Designing a minibinder against a Streptomyces thioredoxin-like protein

A tyrosine marked the binding site on the target, a thioredoxin-like fold domain-containing protein from Streptomyces. The first helix of a 66-residue minibinder lay against it.

Target sequence: MVAVALGLLVAGCGQRANRDEPRVAYKELRDVPEALDEDGTTIRVGDPEAPVTVHLYEDPRCPYCEEFEQTGGGPAARERTLGRTVVTEYTLASFLDGKLGGSGSERAVNALRAALEKGKFAEYHAVLYDNQPEEAVDGFTDAYLLKLADEVDGLRGPAFDSAVRTMKYRDFVSRSEKAYERAGGSENPGGPGTPTAAINGRRIVEMYGAVLYDRSMFDRLLKTVEQDPMAWDDDRSISQDMG

Starting binder: MTEREEILYDLALPWIKREVEKGNAKLRVEEKGGYYYVYIKKKGFPPDFVVIMPRRIFEKLLKLLS

Computed backbone of the complex, before any changes:
Amino acid sequence: MVAVALGLLVAGCGQRANRDEPRVAYKELRDVPEALDEDGTTIRVGDPEAPVTVHLYEDPRCPYCEEFEQTGGGPAARERTLGRTVVTEYTLASFLDGKLGGSGSERAVNALRAALEKGKFAEYHAVLYDNQPEEAVDGFTDAYLLKLADEVDGLRGPAFDSAVRTMKYRDFVSRSEKAYERAGGSENPGGPGTPTAAINGRRIVEMYGAVLYDRSMFDRLLKTVEQDPMAWDDDRSISQDMG
Amino acid sequence: MTEREEILYDLALPWIKREVEKGNAKLRVEEKGGYYYVYIKKKGFPPDFVVIMPRRIFEKLLKLLS
């Protein structure tokens, strides 16, 4: 019993080790915590204690969202989310169904919400943008969404499959679209556009949007905000002479 | 101009310089109301993509491009 007691004292240091353990980067997306925020529409991915919050507004059928996620700022945000310096939030829109016809965005948002129930949102989100149908094609069918879910370990099963086929989360889809629209404010009553990023609650307006489409530029932005949050977070003016 | 806007310009100007030097982007500039509308034509970008900047920032860009 001495070995068990010593094991508990050494493993009791397990609680002290958990308390004193250095913050270790998440190894891969499946290790990253995910939650639906109390507002019922914001999906949060990452360490809730991360110093920088990146809020993304995306529509599954938007080709510029695909560009952001594949080659732009998305990879930088994911790397820093794994490193626990960023927590990424999503408001998912489906307005392109109305604009382009079909229902693929709504079906994809429902499927993403269903993936969240399994803790597989981030993995499935990546798979959807890696395999986005052409913009003009209403290609996010139930069959295609289920096929893509096969690429995510542990996602497929009776609960997920039924949620996709029955649009179980249609109320979430509607509320999420309305949240997206509200984020546009009076200047953009239909929504801020996709992709849009807000960092620590400060939206990057379109005239500065180049930062979204270059990985290294977006990475440097996130680093800059982490290192000097007051310069980013405050609305302090530095205007001097006007030209 | 806010400190936030300054951060965004400090990131954008070197990037514009690099993309132009590499031949990946072409610029068209219009001056209007004391501001410079720098249209950036680049593959994968919206066709009317623009960075709007005051004179001080535009003069920094010109120095970088020279």

That tyrosine, Y208, belonged to a nonpolar target surface that included M217, L221 and W232. The binder's N-terminus met the target's charged loop around D235 and R236, while a binder loop and the third strand reached target Y64, A210 and Y213. All structures and binding effects described here were inferred by computation, not observed in experiments. Each trial was built on, and compared with, the best design so far.

1. R4E and Y35K were tried together. Binder R4, in the first helix, had formed a salt bridge with target D235 and hydrogen bonds to the backbone of W232, D233 and D234, while Y35, in the second strand, only grazed target M242. The variant was predicted to bind far more weakly, and it could not be placed reliably on the target. A carboxylate facing that acidic loop was a plausible cause, although neither mutation was tested alone.

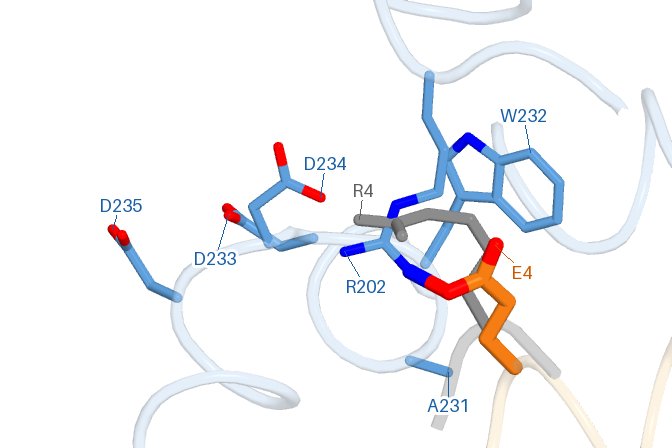
R4E near target R202, W232 and D235, with the old side chain in gray, the new one in orange and target residues in blue. Each close-up shows one of several predicted models, with close polar atoms joined by dashes; the text goes by what most predictions agree on, which may be fewer bonds.

2. P46L changed a binder loop proline that had rested on target Y64. This mutation was expected to enhance affinity, and it was carried forward. The leucine lay against target E67 and Y213, and binder P47 took over the contact with Y64. A longer nonpolar side chain probably reached surface that proline could not.

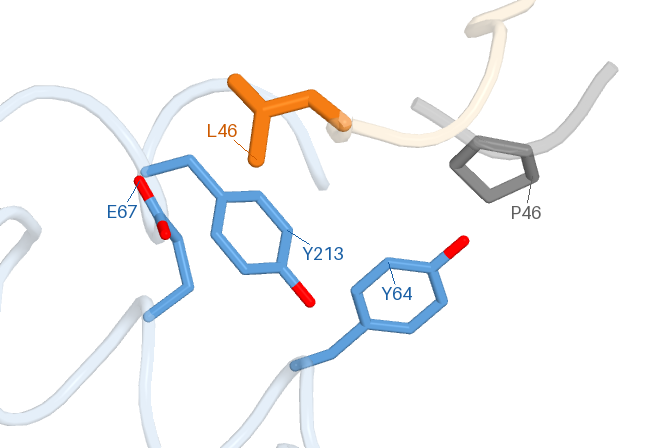
P46L beside target Y64, E67 and Y213, with the old binder laid onto the new pose.

3. L46Q put an amide in place of the leucine that touched target E67 and Y213. Weaker binding was predicted. Glutamine made only glancing contact with target Y64, which suggested that length was not enough and that this patch preferred a nonpolar tip.

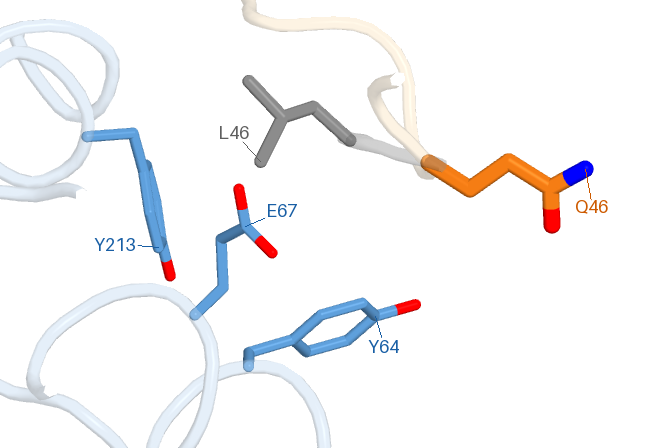
L46Q with target Y64, E67 and Y213.

4. T2I and L46V altered the threonine just before the binder's first helix, which touched target R236, and the loop leucine against target E67 and Y213. Together they were predicted to diminish binding greatly. Valine found no lasting contact. Isoleucine lay against target D235 and R236, but binder E3 and R4 lost backbone hydrogen bonds to the target. Either the shorter loop side chain or a disturbed helix start could have been responsible.

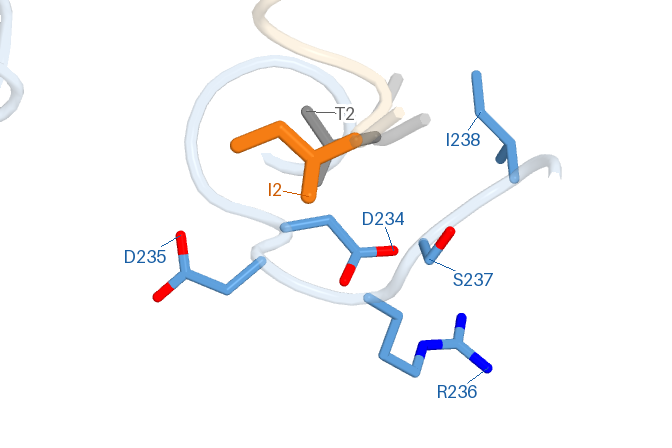
T2I beside the target loop from D234 to I238.

5. F45Y added a hydroxyl to a binder loop ring that sat against target P63, Y64 and E67. The change was expected to reduce affinity sharply. Tyrosine kept only the E67 contact, and neighboring binder L46 shifted from target Y213 toward Y64. The hydroxyl, which needs both room and a polar partner, may have pushed the loop out of position.

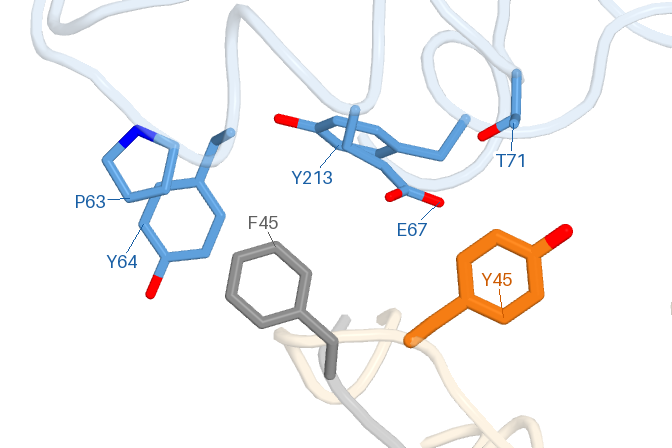
F45Y among target P63, Y64, E67 and Y213.

6. I7F and F49W enlarged two binder side chains. I7, in the first helix, had nestled against target T224, A231 and W232, and F49, in the third strand, had covered target G209, A210 and Y213. Binding was predicted to be much weaker. No dependable arrangement of the complex emerged, so crowding at either site remained only a guess.

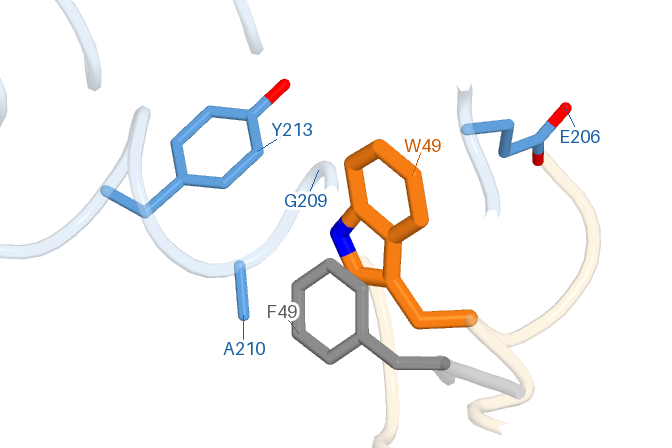
F49W near target E206, G209, A210 and Y213.

7. L8M was combined with F45Y. Binder L8, in the first helix, had touched target Y208 and W232, and F45 had touched target P63, Y64 and E67. The pair was predicted to diminish binding severely. Methionine additionally reached target V211 and L221, while tyrosine again kept only E67. Since F45Y alone had brought a large predicted loss, little could be learned about L8M.

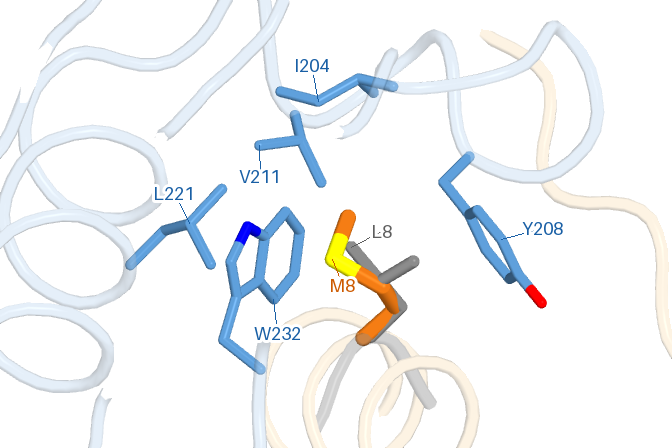
L8M among target Y208, V211, L221 and W232.

8. A12M lengthened a residue in the binder's first helix that had scarcely reached target M217. Predicted affinity stayed about the same, and the mutation was not kept. Methionine contacted target Y208, V211 and M217, but binder R18 lost a salt bridge with target D214. The gains and losses may have cancelled.

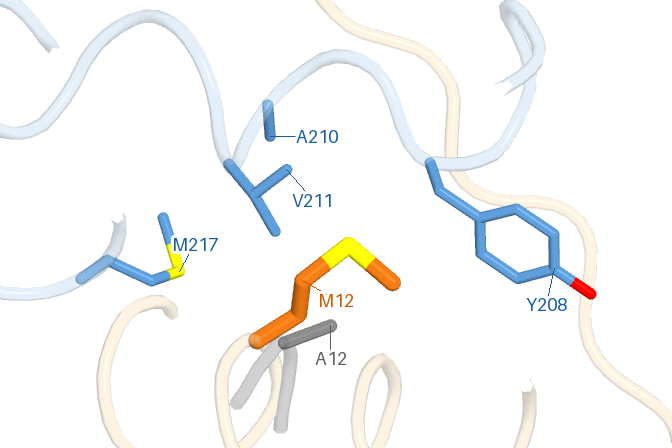
A12M facing target Y208, V211 and M217.

9. R4Y and L8V both fell in the binder's first helix. R4 had paired with target D235 and bonded to the nearby backbone, and L8 had leaned on target Y208 and W232. This design was predicted to bind far more weakly, and its position on the target was uncertain. Losing the positive charge, shortening the nonpolar side chain, or both may have loosened the helix from its site.

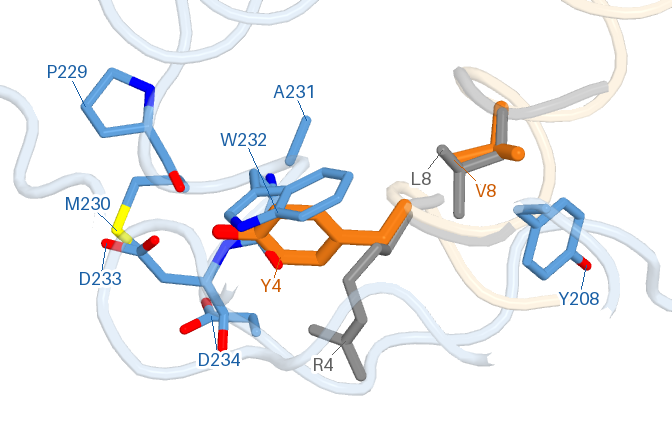
R4Y and L8V near target Y208, A231, W232 and D234, with the variant laid onto the earlier design's pose.

10. T2Q replaced the binder threonine beside target R236. It was expected to reduce affinity greatly. Glutamine made a hydrogen bond to the backbone of target D235, yet binder E3 and R4 lost backbone bonds to target R236 and A231, as in the variant carrying T2I. Threonine often caps the start of a helix, so its value may have lain in shaping this segment.

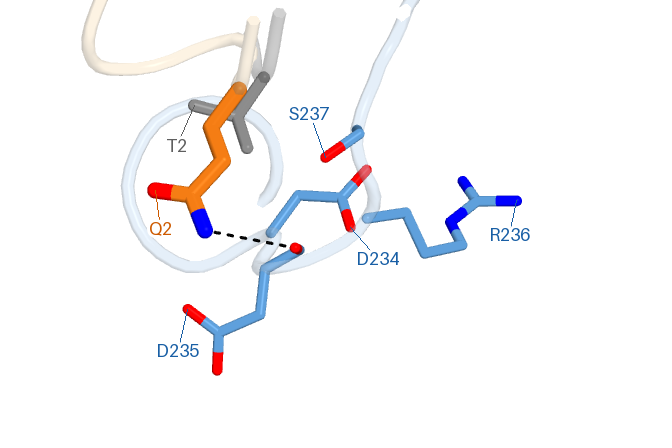
T2Q beside target D234, D235, R236 and S237.

11. A12M was paired with P47K. Binder A12 had only brushed target M217, and P47, in the loop, had rested on target Y64. The combination was predicted to boost binding, and both mutations were carried forward. Methionine again met target Y208, V211 and M217, and lysine stayed on Y64, while binder F45 replaced L46 against target Y213. Because A12M alone had made little difference, the gain probably depended on P47K, by itself or with methionine, perhaps through a resettling of the loop.

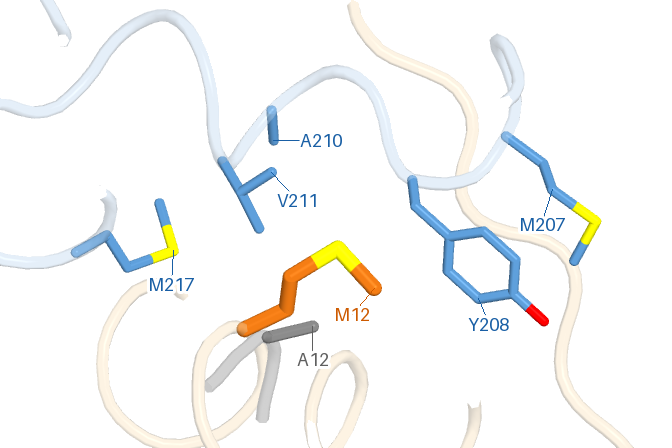
A12M with target M207, Y208, V211 and M217.

12. Y9F and I52K changed a first-helix residue lying on target Y208 and a third-strand residue lying on target M207. The resulting binder was predicted to bind more tightly and became the best design so far. Both new side chains kept the same partners, so their own contacts did not explain the gain. Elsewhere, binder L46 gained a hydrogen bond from its backbone to target E67 and binder F45 reached target A210, although binder E3 lost its salt bridge with target R236.

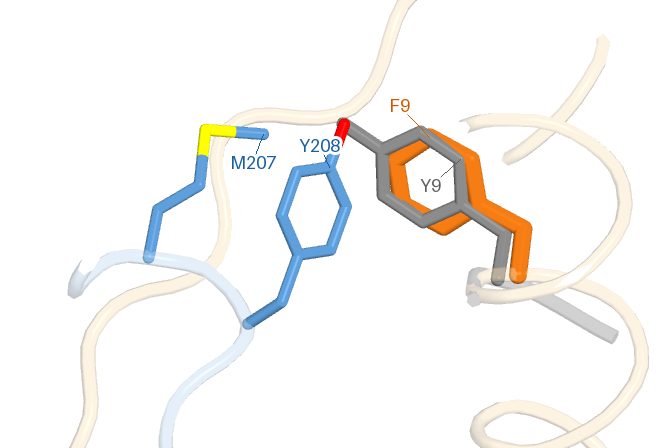
Y9F next to target M207 and Y208.

13. M12V and W15Y made two side chains of the binder's first helix smaller. M12 had touched target Y208 and V211, and W15 had covered target A210, D214 and M217 while hydrogen bonding to D214. The mutations were expected to reduce affinity steeply. Valine hardly reached the target, and tyrosine kept the packing partners without the hydrogen bond. Alanine had earlier served about as well as methionine at position 12, which cast suspicion on W15Y without isolating it.

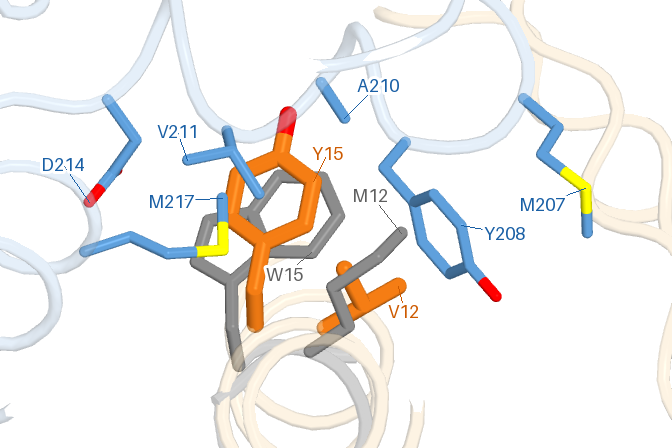
W15Y and M12V opposite target Y208, A210, V211, D214 and M217.

14. G34K and F49I altered a binder loop glycine that skimmed target G243 and the strand residue covering target G209, A210 and Y213. They were predicted to diminish binding. Lysine merely grazed target M242, and isoleucine held A210 and Y213 but lost G209. A flat ring may have fitted over the target glycine better than a branched chain, though replacing the binder's flexible glycine could also have mattered.

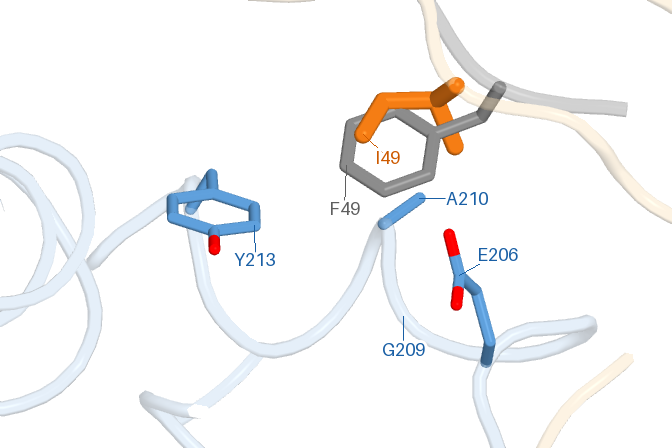
F49I near target G209, A210 and Y213.

15. L11F introduced a ring where the binder's first helix met target R220 and L221. The mutant was predicted to bind more weakly. Phenylalanine kept those partners and added target M217 and T224, while binder P54 lost touch with target D241. The local contacts did not account for the result, though the extra bulk may have shifted how the binder sat.

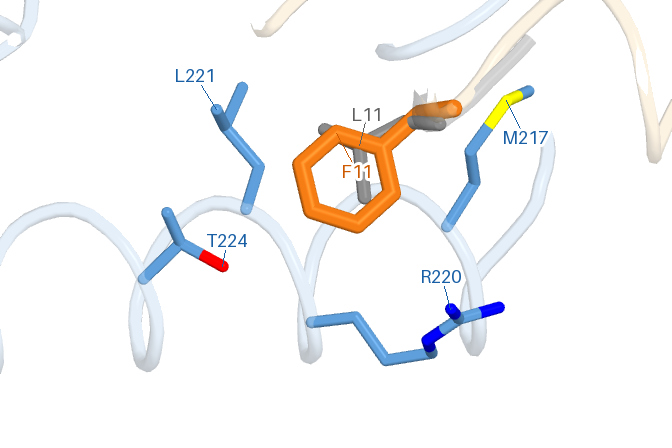
L11F among target M217, R220, L221 and T224.

16. E5I and F49R replaced a first-helix glutamate against target Y208 and the strand phenylalanine over target G209, A210 and Y213. This pairing was expected to reduce affinity. Isoleucine stayed on Y208. Arginine left G209 and formed a salt bridge with target E67, while a bridge between binder K47 and target E206 disappeared. Trading one ion pair for another may not have repaid the loss of the ring, but the share due to E5I was unknown.

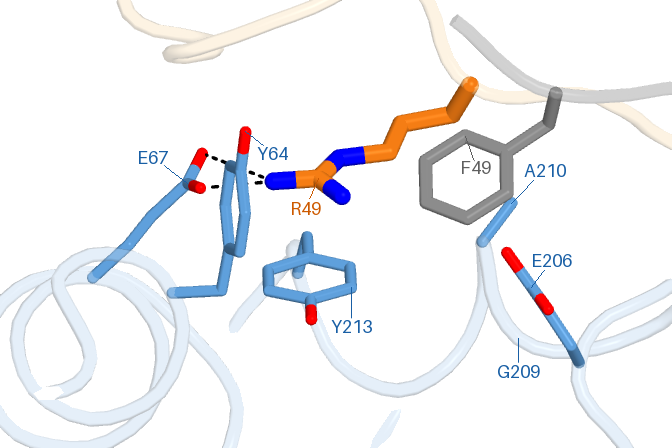
F49R with target E67, E206, G209, A210 and Y213.

17. R4F and W15F placed phenylalanines in the binder's first helix. R4 had formed a salt bridge with target D235 and a hydrogen bond to the W232 backbone, and W15 had bonded to target D214. Far weaker binding was predicted. F4 still touched target R202 and W232, and F15 touched target D214 and M217, but those polar bonds were gone. Packing alone apparently could not replace them at one or both positions.

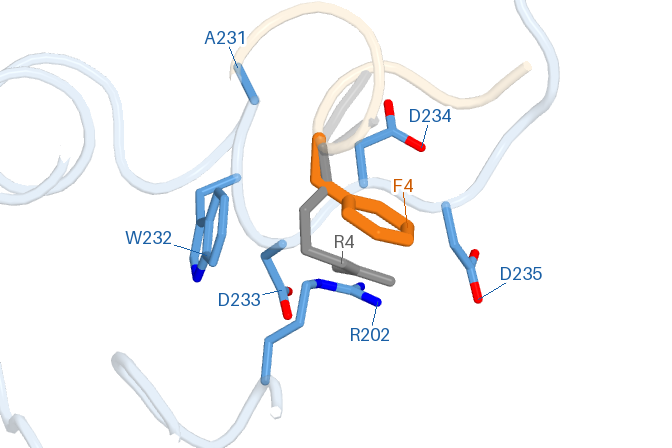
R4F near target R202, W232 and D235.

The best design overall came from trial 12. It carried Y9F, A12M, P46L, P47K and I52K, and it was predicted to bind far more tightly than the starting binder, with a confidently modelled interface.

Final binder: MTEREEILFDLMLPWIKREVEKGNAKLRVEEKGGYYYVYIKKKGFLKDFVVKMPRRIFEKLLKLLS

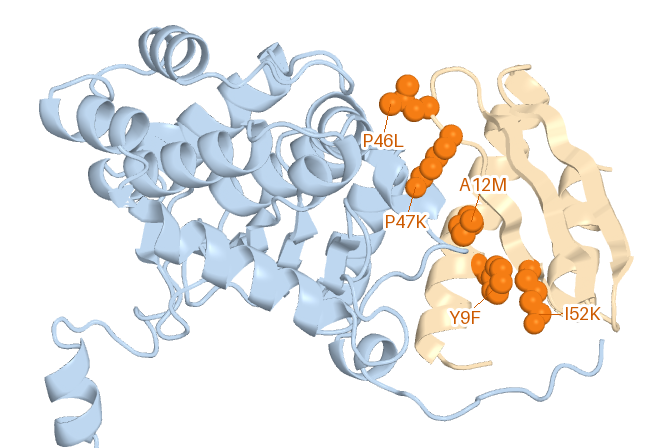
The whole final complex, with the target in pale blue, the binder in pale orange and the side chains that differ from the start as orange spheres.

For this target, the predictions favored a binder helix with a nonpolar face held between polar anchors. Binder I7, L8, F9, L11 and M12 covered the target surface around Y208, V211, L221 and W232, with leucine preferred to phenylalanine at position 11. At one end, threonine suited position 2 and R4 engaged target D235. At the other, W15 offered both a broad ring and a hydrogen bond to target D214. Every replacement of R4 or W15 came with a large predicted loss, although always alongside another mutation.

In the binder's loop and third strand, the predictions favored phenylalanine at position 45, leucine at 46 and, on the evidence of paired mutations, lysine at 47 and phenylalanine at 49, facing the target around Y64, E67, E206 and Y213. They argued against a hydroxyl on the ring at 45, glutamine at 2 or 46, and extra bulk where the helix already fitted, even when a larger side chain touched more of the target.